# Designing a minibinder against L-2-amino-thiazoline-4-carboxylic acid hydrolase

This site on a Vibrionaceae L-2-amino-thiazoline-4-carboxylic acid hydrolase poses a mixed chemical problem. Its mostly helical surface combines oily leucines, valines and aromatic rings with charged and polar side chains. A binder must shield the first group from water without leaving the second short of partners.

Target sequence: MRVNLFAHALHFSMSSAQKHAWLRPVVRAVNKGLIRLAYRTYQQHGERGWEAFWIPAFTKYGQLRANYIARVMKIDPSCPRSIGRYHDFEDPVFGVTGHWERNEYLDPVRVETSCPACDQLMALTKGQGCGSFCRNIILAMELNTGTSLNRDYYVEVESLLTEGDETCRFIHKIKCKFDQQKA

Starting binder, two helices in 66 residues: MSDDDDDKLDKAFKKAESKMESIIEKFIKNKEDGSDVDVDEAFILFFAAFFAAFAALVKIISKKSK

Predicted structure:
Amino acid sequence: MRVNLFAHALHFSMSSAQKHAWLRPVVRAVNKGLIRLAYRTYQQHGERGWEAFWIPAFTKYGQLRANYIARVMKIDPSCPRSIGRYHDFEDPVFGVTGHWERNEYLDPVRVETSCPACDQLMALTKGQGCGSFCRNIILAMELNTGTSLNRDYYVEVESLLTEGDETCRFIHKIKCKFDQQKA
Amino acid sequence: MSDDDDDKLDKAFKKAESKMESIIEKFIKNKEDGSDVDVDEAFILFFAAFFAAFAALVKIISKKSK
Repeated sequence: MRVNLFAHALHFSMSSAQKHAWLRPVVRAVNKGLIRLAYRTYQQHGERGWEAFWIPAFTKYGQLRANYIARVMKIDPSCPRSIGRYHDFEDPVFGVTGHWERNEYLDPVRVETSCPACDQLMALTKGQGCGSFCRNIILAMELNTGTSLNRDYYVEVESLLTEGDETCRFIHKIKCKFDQQKA
Repeated sequence: MSDDDDDKLDKAFKKAESKMESIIEKFIKNKEDGSDVDVDEAFILFFAAFFAAFAALVKIISKKSK
């Protein structure tokens, strides 16, 4: 299938950018152009424009990256923190600064303190922000990466830089198949 | 001038963005006409644009190092 060949080429390109730091500015410049185009789509067509192209494209990207990252990072699909290693793999290439915490329920929380995409969106919106981009496009990508590895995976957004918060916080979870109700 | 390669790079990048906008407008018109979105095709076009821009940038930078 032609899509599988593109997935292999994508894996090779991202692995090269991870190994060779001089390639990262190139990836970041291309990504900056893509974010600008996605924002222009939103300005002209609203969320309908994102639904027509950007959400499907990022959904598929999220699906296709899952297996090669899981192999390279030795992801355990039963563990939401291990699934979250797709951040550990790709974030340094895109220049996202982040770390992992645990909340009071011991859920793994991805905390992003600096994100070039969010910075760009804040600049493009003159400080108003664009949380819709993260909630619709980025979350679609992240959800589809995780669910490609474990169908019960999901992500909750706790905070977003592009909504004026100090960090982005994403809670990574696995749905329990049985309801846990306390008497 | 010494920044001639940077100017060519910027013009090539803007041309690629214009082609991507044309493709995106076609997807929007197709969806408005009631067609389902072909997710595989959307990704292929997204990736092809990304890879073409990436390869062009790498080739320009590495070939004419100053």

All structures here are computed, and calculation, not measurement, decides whether an edit strengthens, weakens or maintains binding. Each variant edits the working design, the best binder so far, and is compared with it.

## Variant 1

Q: Binder Phe43 rests against target Lys60, Tyr61 and Leu64, and binder Ala53 against target Val30. What do F43M and A53F do?

A: Predicted affinity falls. The binder repositions, and neither new residue keeps a lasting contact. Losing one ring or crowding in another could be responsible.

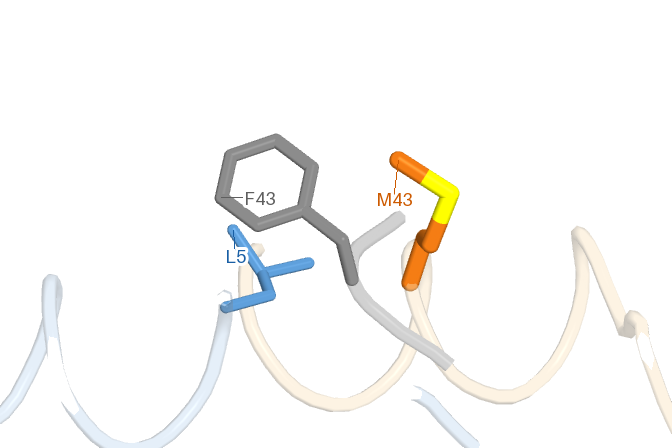
F43M near target Leu5, with the old binder overlaid on the new pose, the old side chain gray, the new one orange and target residues blue. These views use one predicted model apiece and draw its polar contacts as dashes; only those that persist from model to model count as bonds in the text.

## Variant 2

Q: Binder Ile24 meets target Phe53 and Trp54, binder Phe46 sits among target Leu34, Trp54, Ala57 and Phe58, and binder Ile61 grazes target Val26. How do I24K, F46Y and I61R fare?

A: This variant is expected to be a weaker binder. Lys24 adds hydrogen bonds to target Thr41 and Gln44, Tyr46 trades target Trp54 for Tyr61, and Arg61 brushes target Trp22. Polar groups in oily surroundings may cost more than the new bonds repay.

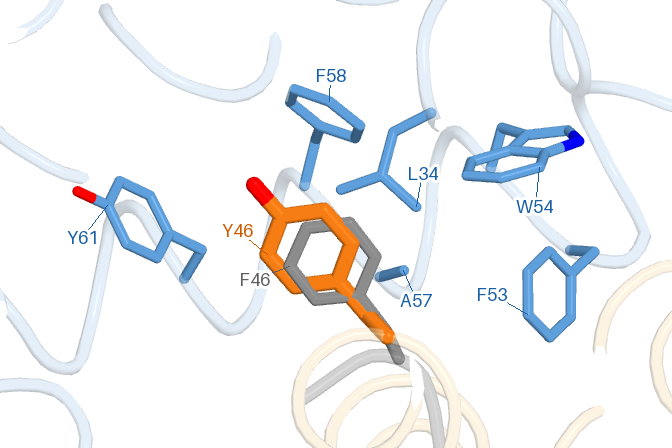
F46Y with target Leu34, Trp54, Phe58 and Tyr61.

## Variant 3

Q: Binder Glu21 touches target Leu37 and forms a salt bridge with Arg40, while binder Ile28 lies against target His45, Gly49 and Ala52. What follows from E21D and I28E?

A: The pair is predicted to diminish binding. The shorter Asp21 keeps the bridge but loses Leu37, and Glu28 only skims its neighbours. Reduced nonpolar packing is a plausible cause.

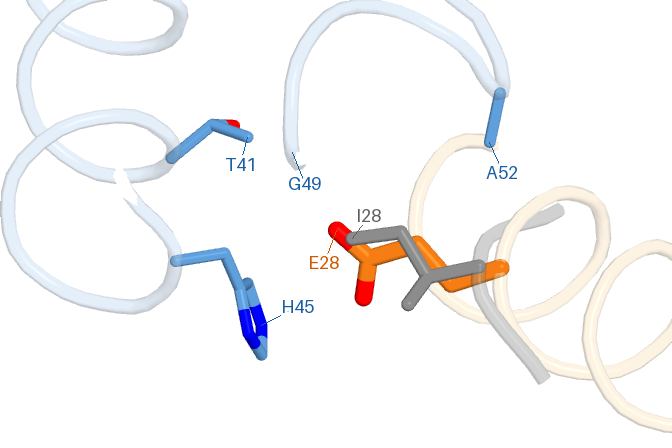
I28E with target Thr41, His45, Gly49 and Ala52.

## Variant 4

Q: Binder Lys15 has no consistent partner on the target. What does K15R do?

A: Predicted affinity rises, and K15R enters the working design. Arg15 also stays clear of the target, so the contacts do not explain the gain.

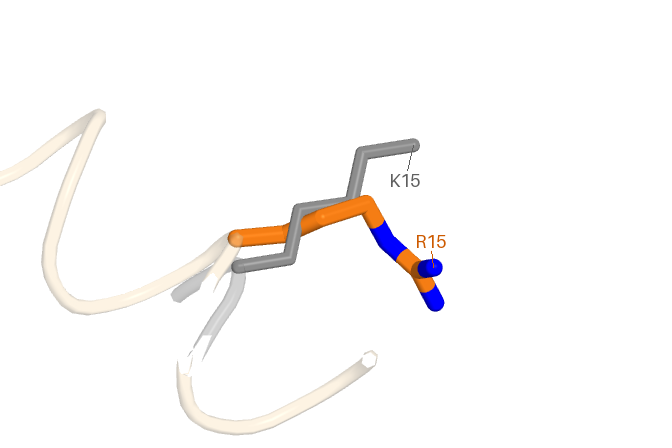
K15R, with no target residue near enough to draw.

## Variant 5

Q: Binder Ala42 nestles against target Phe53 and Ala57. How does A42S fare?

A: It comes out behind in the prediction. Ser42 keeps these neighbours, but binder Met20 loses target Phe53. Serine is more polar and favors helices less than alanine, which may matter here.

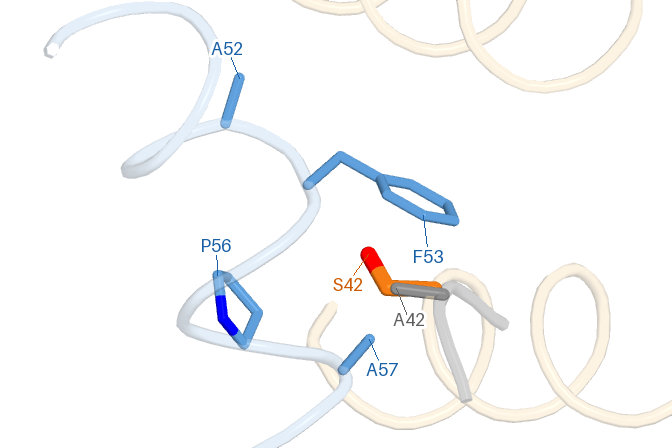
A42S with target Ala52, Phe53, Pro56 and Ala57.

## Variant 6

Q: Binder Glu25 hydrogen-bonds to target His45, binder Ile28 meets target His45, Gly49 and Ala52, and binder Val58 meets target Trp22, Leu23 and Val26. What do E25Q, I28H and V58M do?

A: Together they are expected to hurt. Gln25 bonds to target Gln44 instead, His28 keeps the same neighbours, and Met58 loses hold of the target. That lost packing may contribute, though no edit is tested alone.

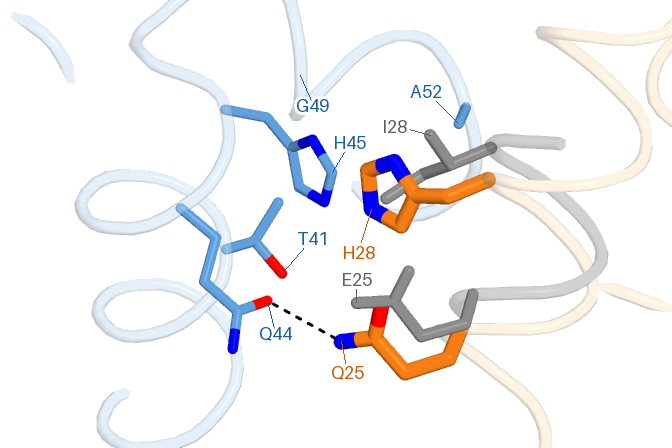
I28H and E25Q with target Gln44, His45, Gly49 and Ala52.

## Variant 7

Q: Binder Phe43 contacts target Val3, Lys60, Tyr61 and Leu64. What is the effect of F43Y?

A: The edit is predicted to diminish binding. Tyr43 moves to target Phe53, Pro56 and Ala57 and hydrogen-bonds to the backbone of Ala52. In this arrangement, the bond apparently fails to repay the abandoned packing.

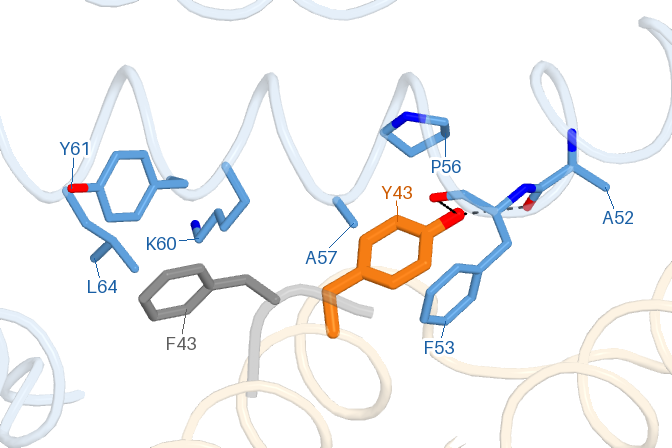
F43Y with target Ala52, Phe53, Lys60, Tyr61 and Leu64.

## Variant 8

Q: Binder Phe27 leans on target Phe53, and binder Asp40 forms a salt bridge with target Lys60. What follows from F27I and D40F?

A: A weaker binder is expected. Ile27 still meets Phe53, and Phe40 reaches target Val3, Phe6, Lys60 and Leu64 as the binder moves. The extra oily surface may not offset the lost bridge and ring.

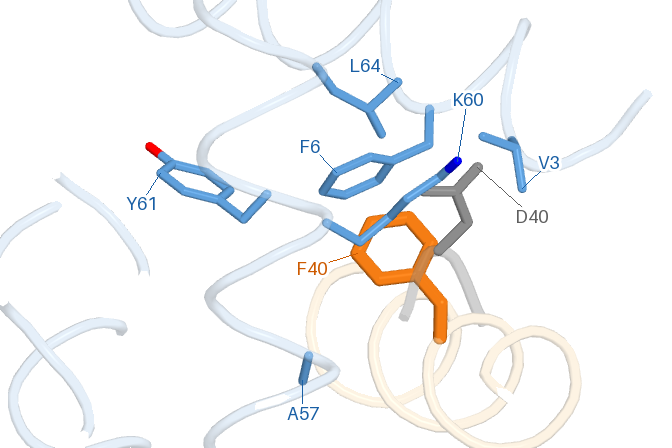
D40F with target Val3, Phe6, Lys60 and Leu64, the old binder overlaid on the new pose.

## Variant 9

Q: Binder Phe13 grazes target Gly33, and binder Phe27 touches target Phe53. How do F13L and F27Q fare?

A: Predicted affinity falls. Leu13 makes no lasting contact, while Gln27 stays beside Phe53. An amide may suit that aromatic neighbour less well, although either edit could be responsible.

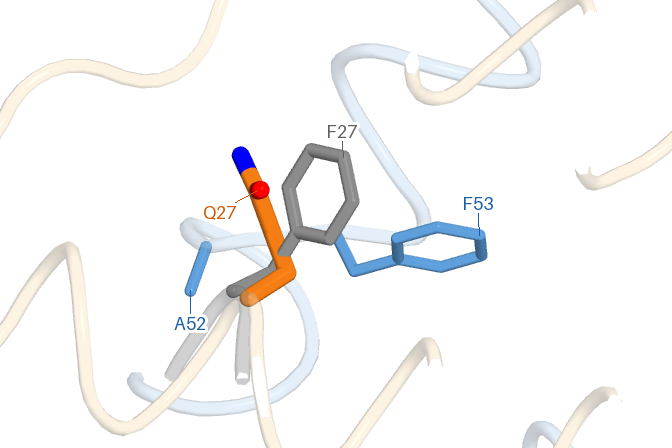
F27Q with target Ala52 and Phe53.

## Variant 10

Q: Binder loop residue Val37 touches target Ala52 and Pro56, binder Phe43 meets target Val3, Lys60, Tyr61 and Leu64, and binder Leu57 meets target Val26. What do V37D, F43Y and L57Q do?

A: They are predicted to boost binding, and all join the working design. The binder settles differently: Asp37 leaves the interface, Tyr43 hydrogen-bonds to the backbone of target Phe53, and Gln57 keeps Val26. Binder Leu9 gains target Pro25 and Val26, and binder Asp10 gains target Lys32. Since F43Y alone lowers predicted affinity, the gain probably depends on the accompanying edits.

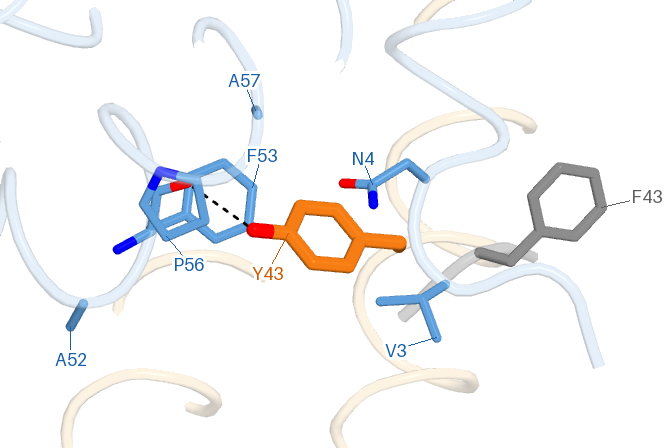
F43Y with target Val3, Asn4, Phe53 and Ala57, the old binder overlaid on the new pose.

## Variant 11

Q: Binder Leu9 touches target Pro25 and Val26, binder Glu17 pairs with target Arg36 and touches Leu37, and binder Tyr43 bonds to the target Phe53 backbone. What follows from L9F, E17F and Y43F?

A: The variant comes out behind in the prediction. Phe9 only brushes target Ala29, Phe17 covers target Val30, Gly33, Leu34 and Leu37, and Phe43 turns to target Ala57, Lys60 and Leu64. Lost polar links, including binder Asp10's bridge to Arg36, may outweigh the added packing.

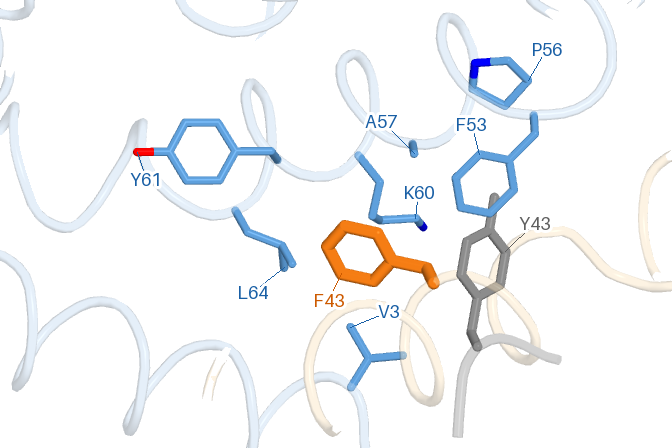
Y43F with target Phe53, Ala57, Lys60 and Leu64.

## Variant 12

Q: Binder Ile24 meets target Phe53 and Trp54, while binder Phe51 has no regular target contact. How do I24V and F51A fare?

A: A stronger binder is expected, and the working design takes both edits. Val24 keeps Phe53, Ala51 remains unengaged, and binder Phe46 picks up target Trp54. Trimming bulk may let that ring seat better, but neither edit can claim sole credit.

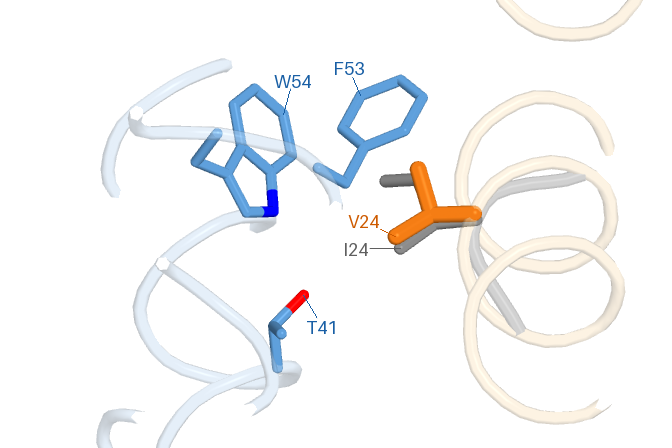
I24V with target Thr41, Phe53 and Trp54.

## Variant 13

Q: Binder Glu32 hydrogen-bonds to target His45. What does E32L do?

A: Predicted affinity falls sharply. Leu32 lies against target His45 and Arg48, and the binder shifts. Leucine can neither keep the hydrogen bond nor complement the nearby positive charge, which likely explains the drop.

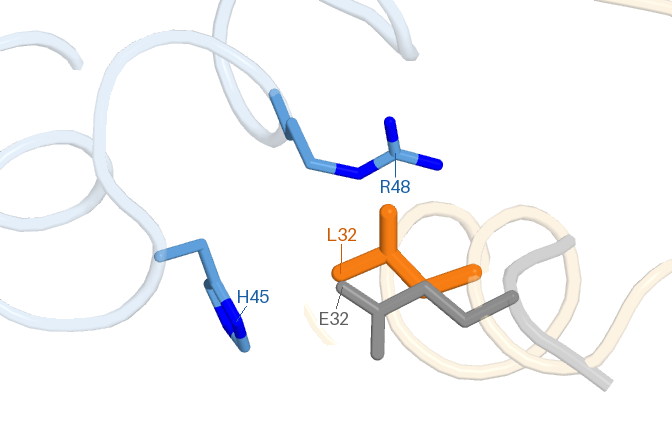
E32L with target His45 and Arg48.

## Variant 14

Q: Binder Ala42 now has no lasting target contact, and binder Ile61 rests on target Trp22 and Val26. What follows from A42S and I61R?

A: The pair is expected to hurt greatly. Ser42 stays unengaged, and Arg61 trades Trp22 for target Pro25. A charge probably suits this oily patch poorly, though A42S carries a predicted cost of its own in variant 5.

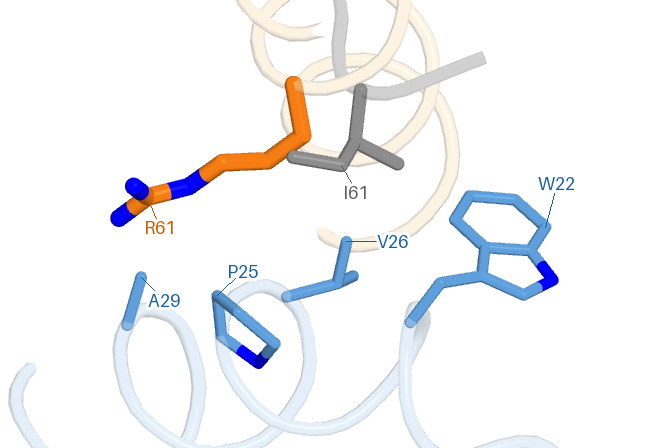
I61R with target Trp22, Pro25, Val26 and Ala29.

## Variant 15

Q: Binder Ala42 and Ala53 stand clear of the target, while binder Tyr43 touches target Asn4, Phe53 and Ala57 and bonds to the Phe53 backbone. What do A42S, Y43F and A53V do?

A: The variant comes out far behind in the prediction. Ser42 skims target Phe53, Val53 skims target Val26, and Phe43 swings toward target Phe6, Lys60, Tyr61 and Leu64 as the binder moves. Losing the backbone bond may contribute, as may replacing helix-favoring alanines.

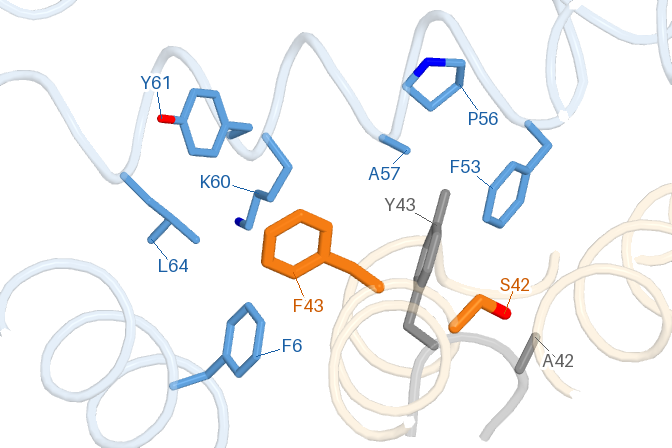
Y43F and A42S with target Phe6, Phe53, Lys60, Tyr61 and Leu64.

## Variant 16

Q: Binder Glu17 pairs with target Arg36 and touches Leu37, and binder Gln57 meets target Val26. How do E17F and Q57Y fare?

A: Predicted affinity is about unchanged, and the working design stands. Phe17 covers target Val30, Gly33, Leu34 and Leu37, while Tyr57 adds target Ala29. New packing may balance the lost salt bridge. Binder Leu9 and Asp10 lose contacts here, as in variants 13 to 15, so that loss alone is unlikely to explain those large drops.

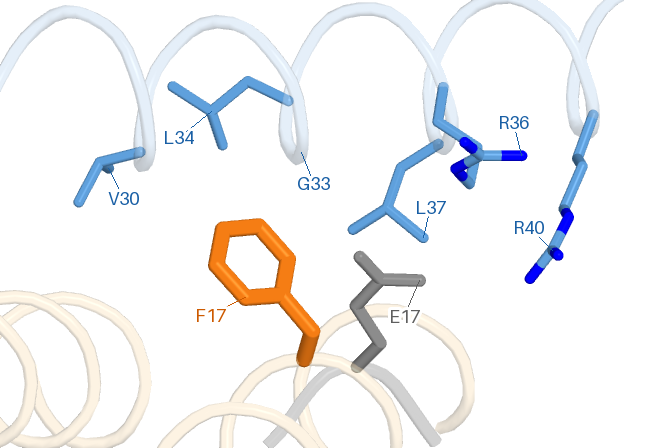
E17F with target Val30, Gly33, Leu34, Arg36 and Leu37.

## What this target wants

The best design is variant 12, carrying K15R, I24V, V37D, F43Y, F51A and L57Q. It is predicted to bind far more strongly than the start, with a confidently modelled interface.

Final sequence: MSDDDDDKLDKAFKRAESKMESIVEKFIKNKEDGSDDDVDEAYILFFAAFAAAFAAQVKIISKKSK

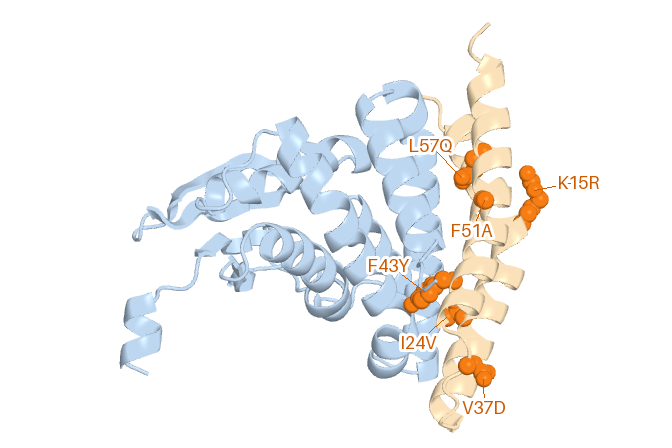
The final complex, with the target pale blue, the binder pale orange and side chains that differ from the start as orange spheres.

The predictions favor an aromatic core, with binder Phe13, Phe46 and Phe50 covering the target around Phe6, Val30, Leu34 and Leu37, and binder Phe47 and Phe54 extending it. The favored design places binder Val24 and Phe27 against target Phe53, Ile28 beside target Gly49, and Ile61 against target Trp22 and Val26.

At the rim, the predictions favor acids: binder Glu32 and Glu25 at target His45, Glu21 at target Arg40, and Asp10 and Glu17 at target Arg36. Glu32 has the clearest support, whereas Glu17 appears replaceable alongside Q57Y. Binder Tyr43, with its bond to the target backbone, is favored only in the setting created with Asp37 and Gln57.

The predictions argue against leucine at binder position 32 and serine at 42. Less certainly, because these edits come in groups, they discourage charges at binder positions 24, 28 and 61 and extra bulk at 53.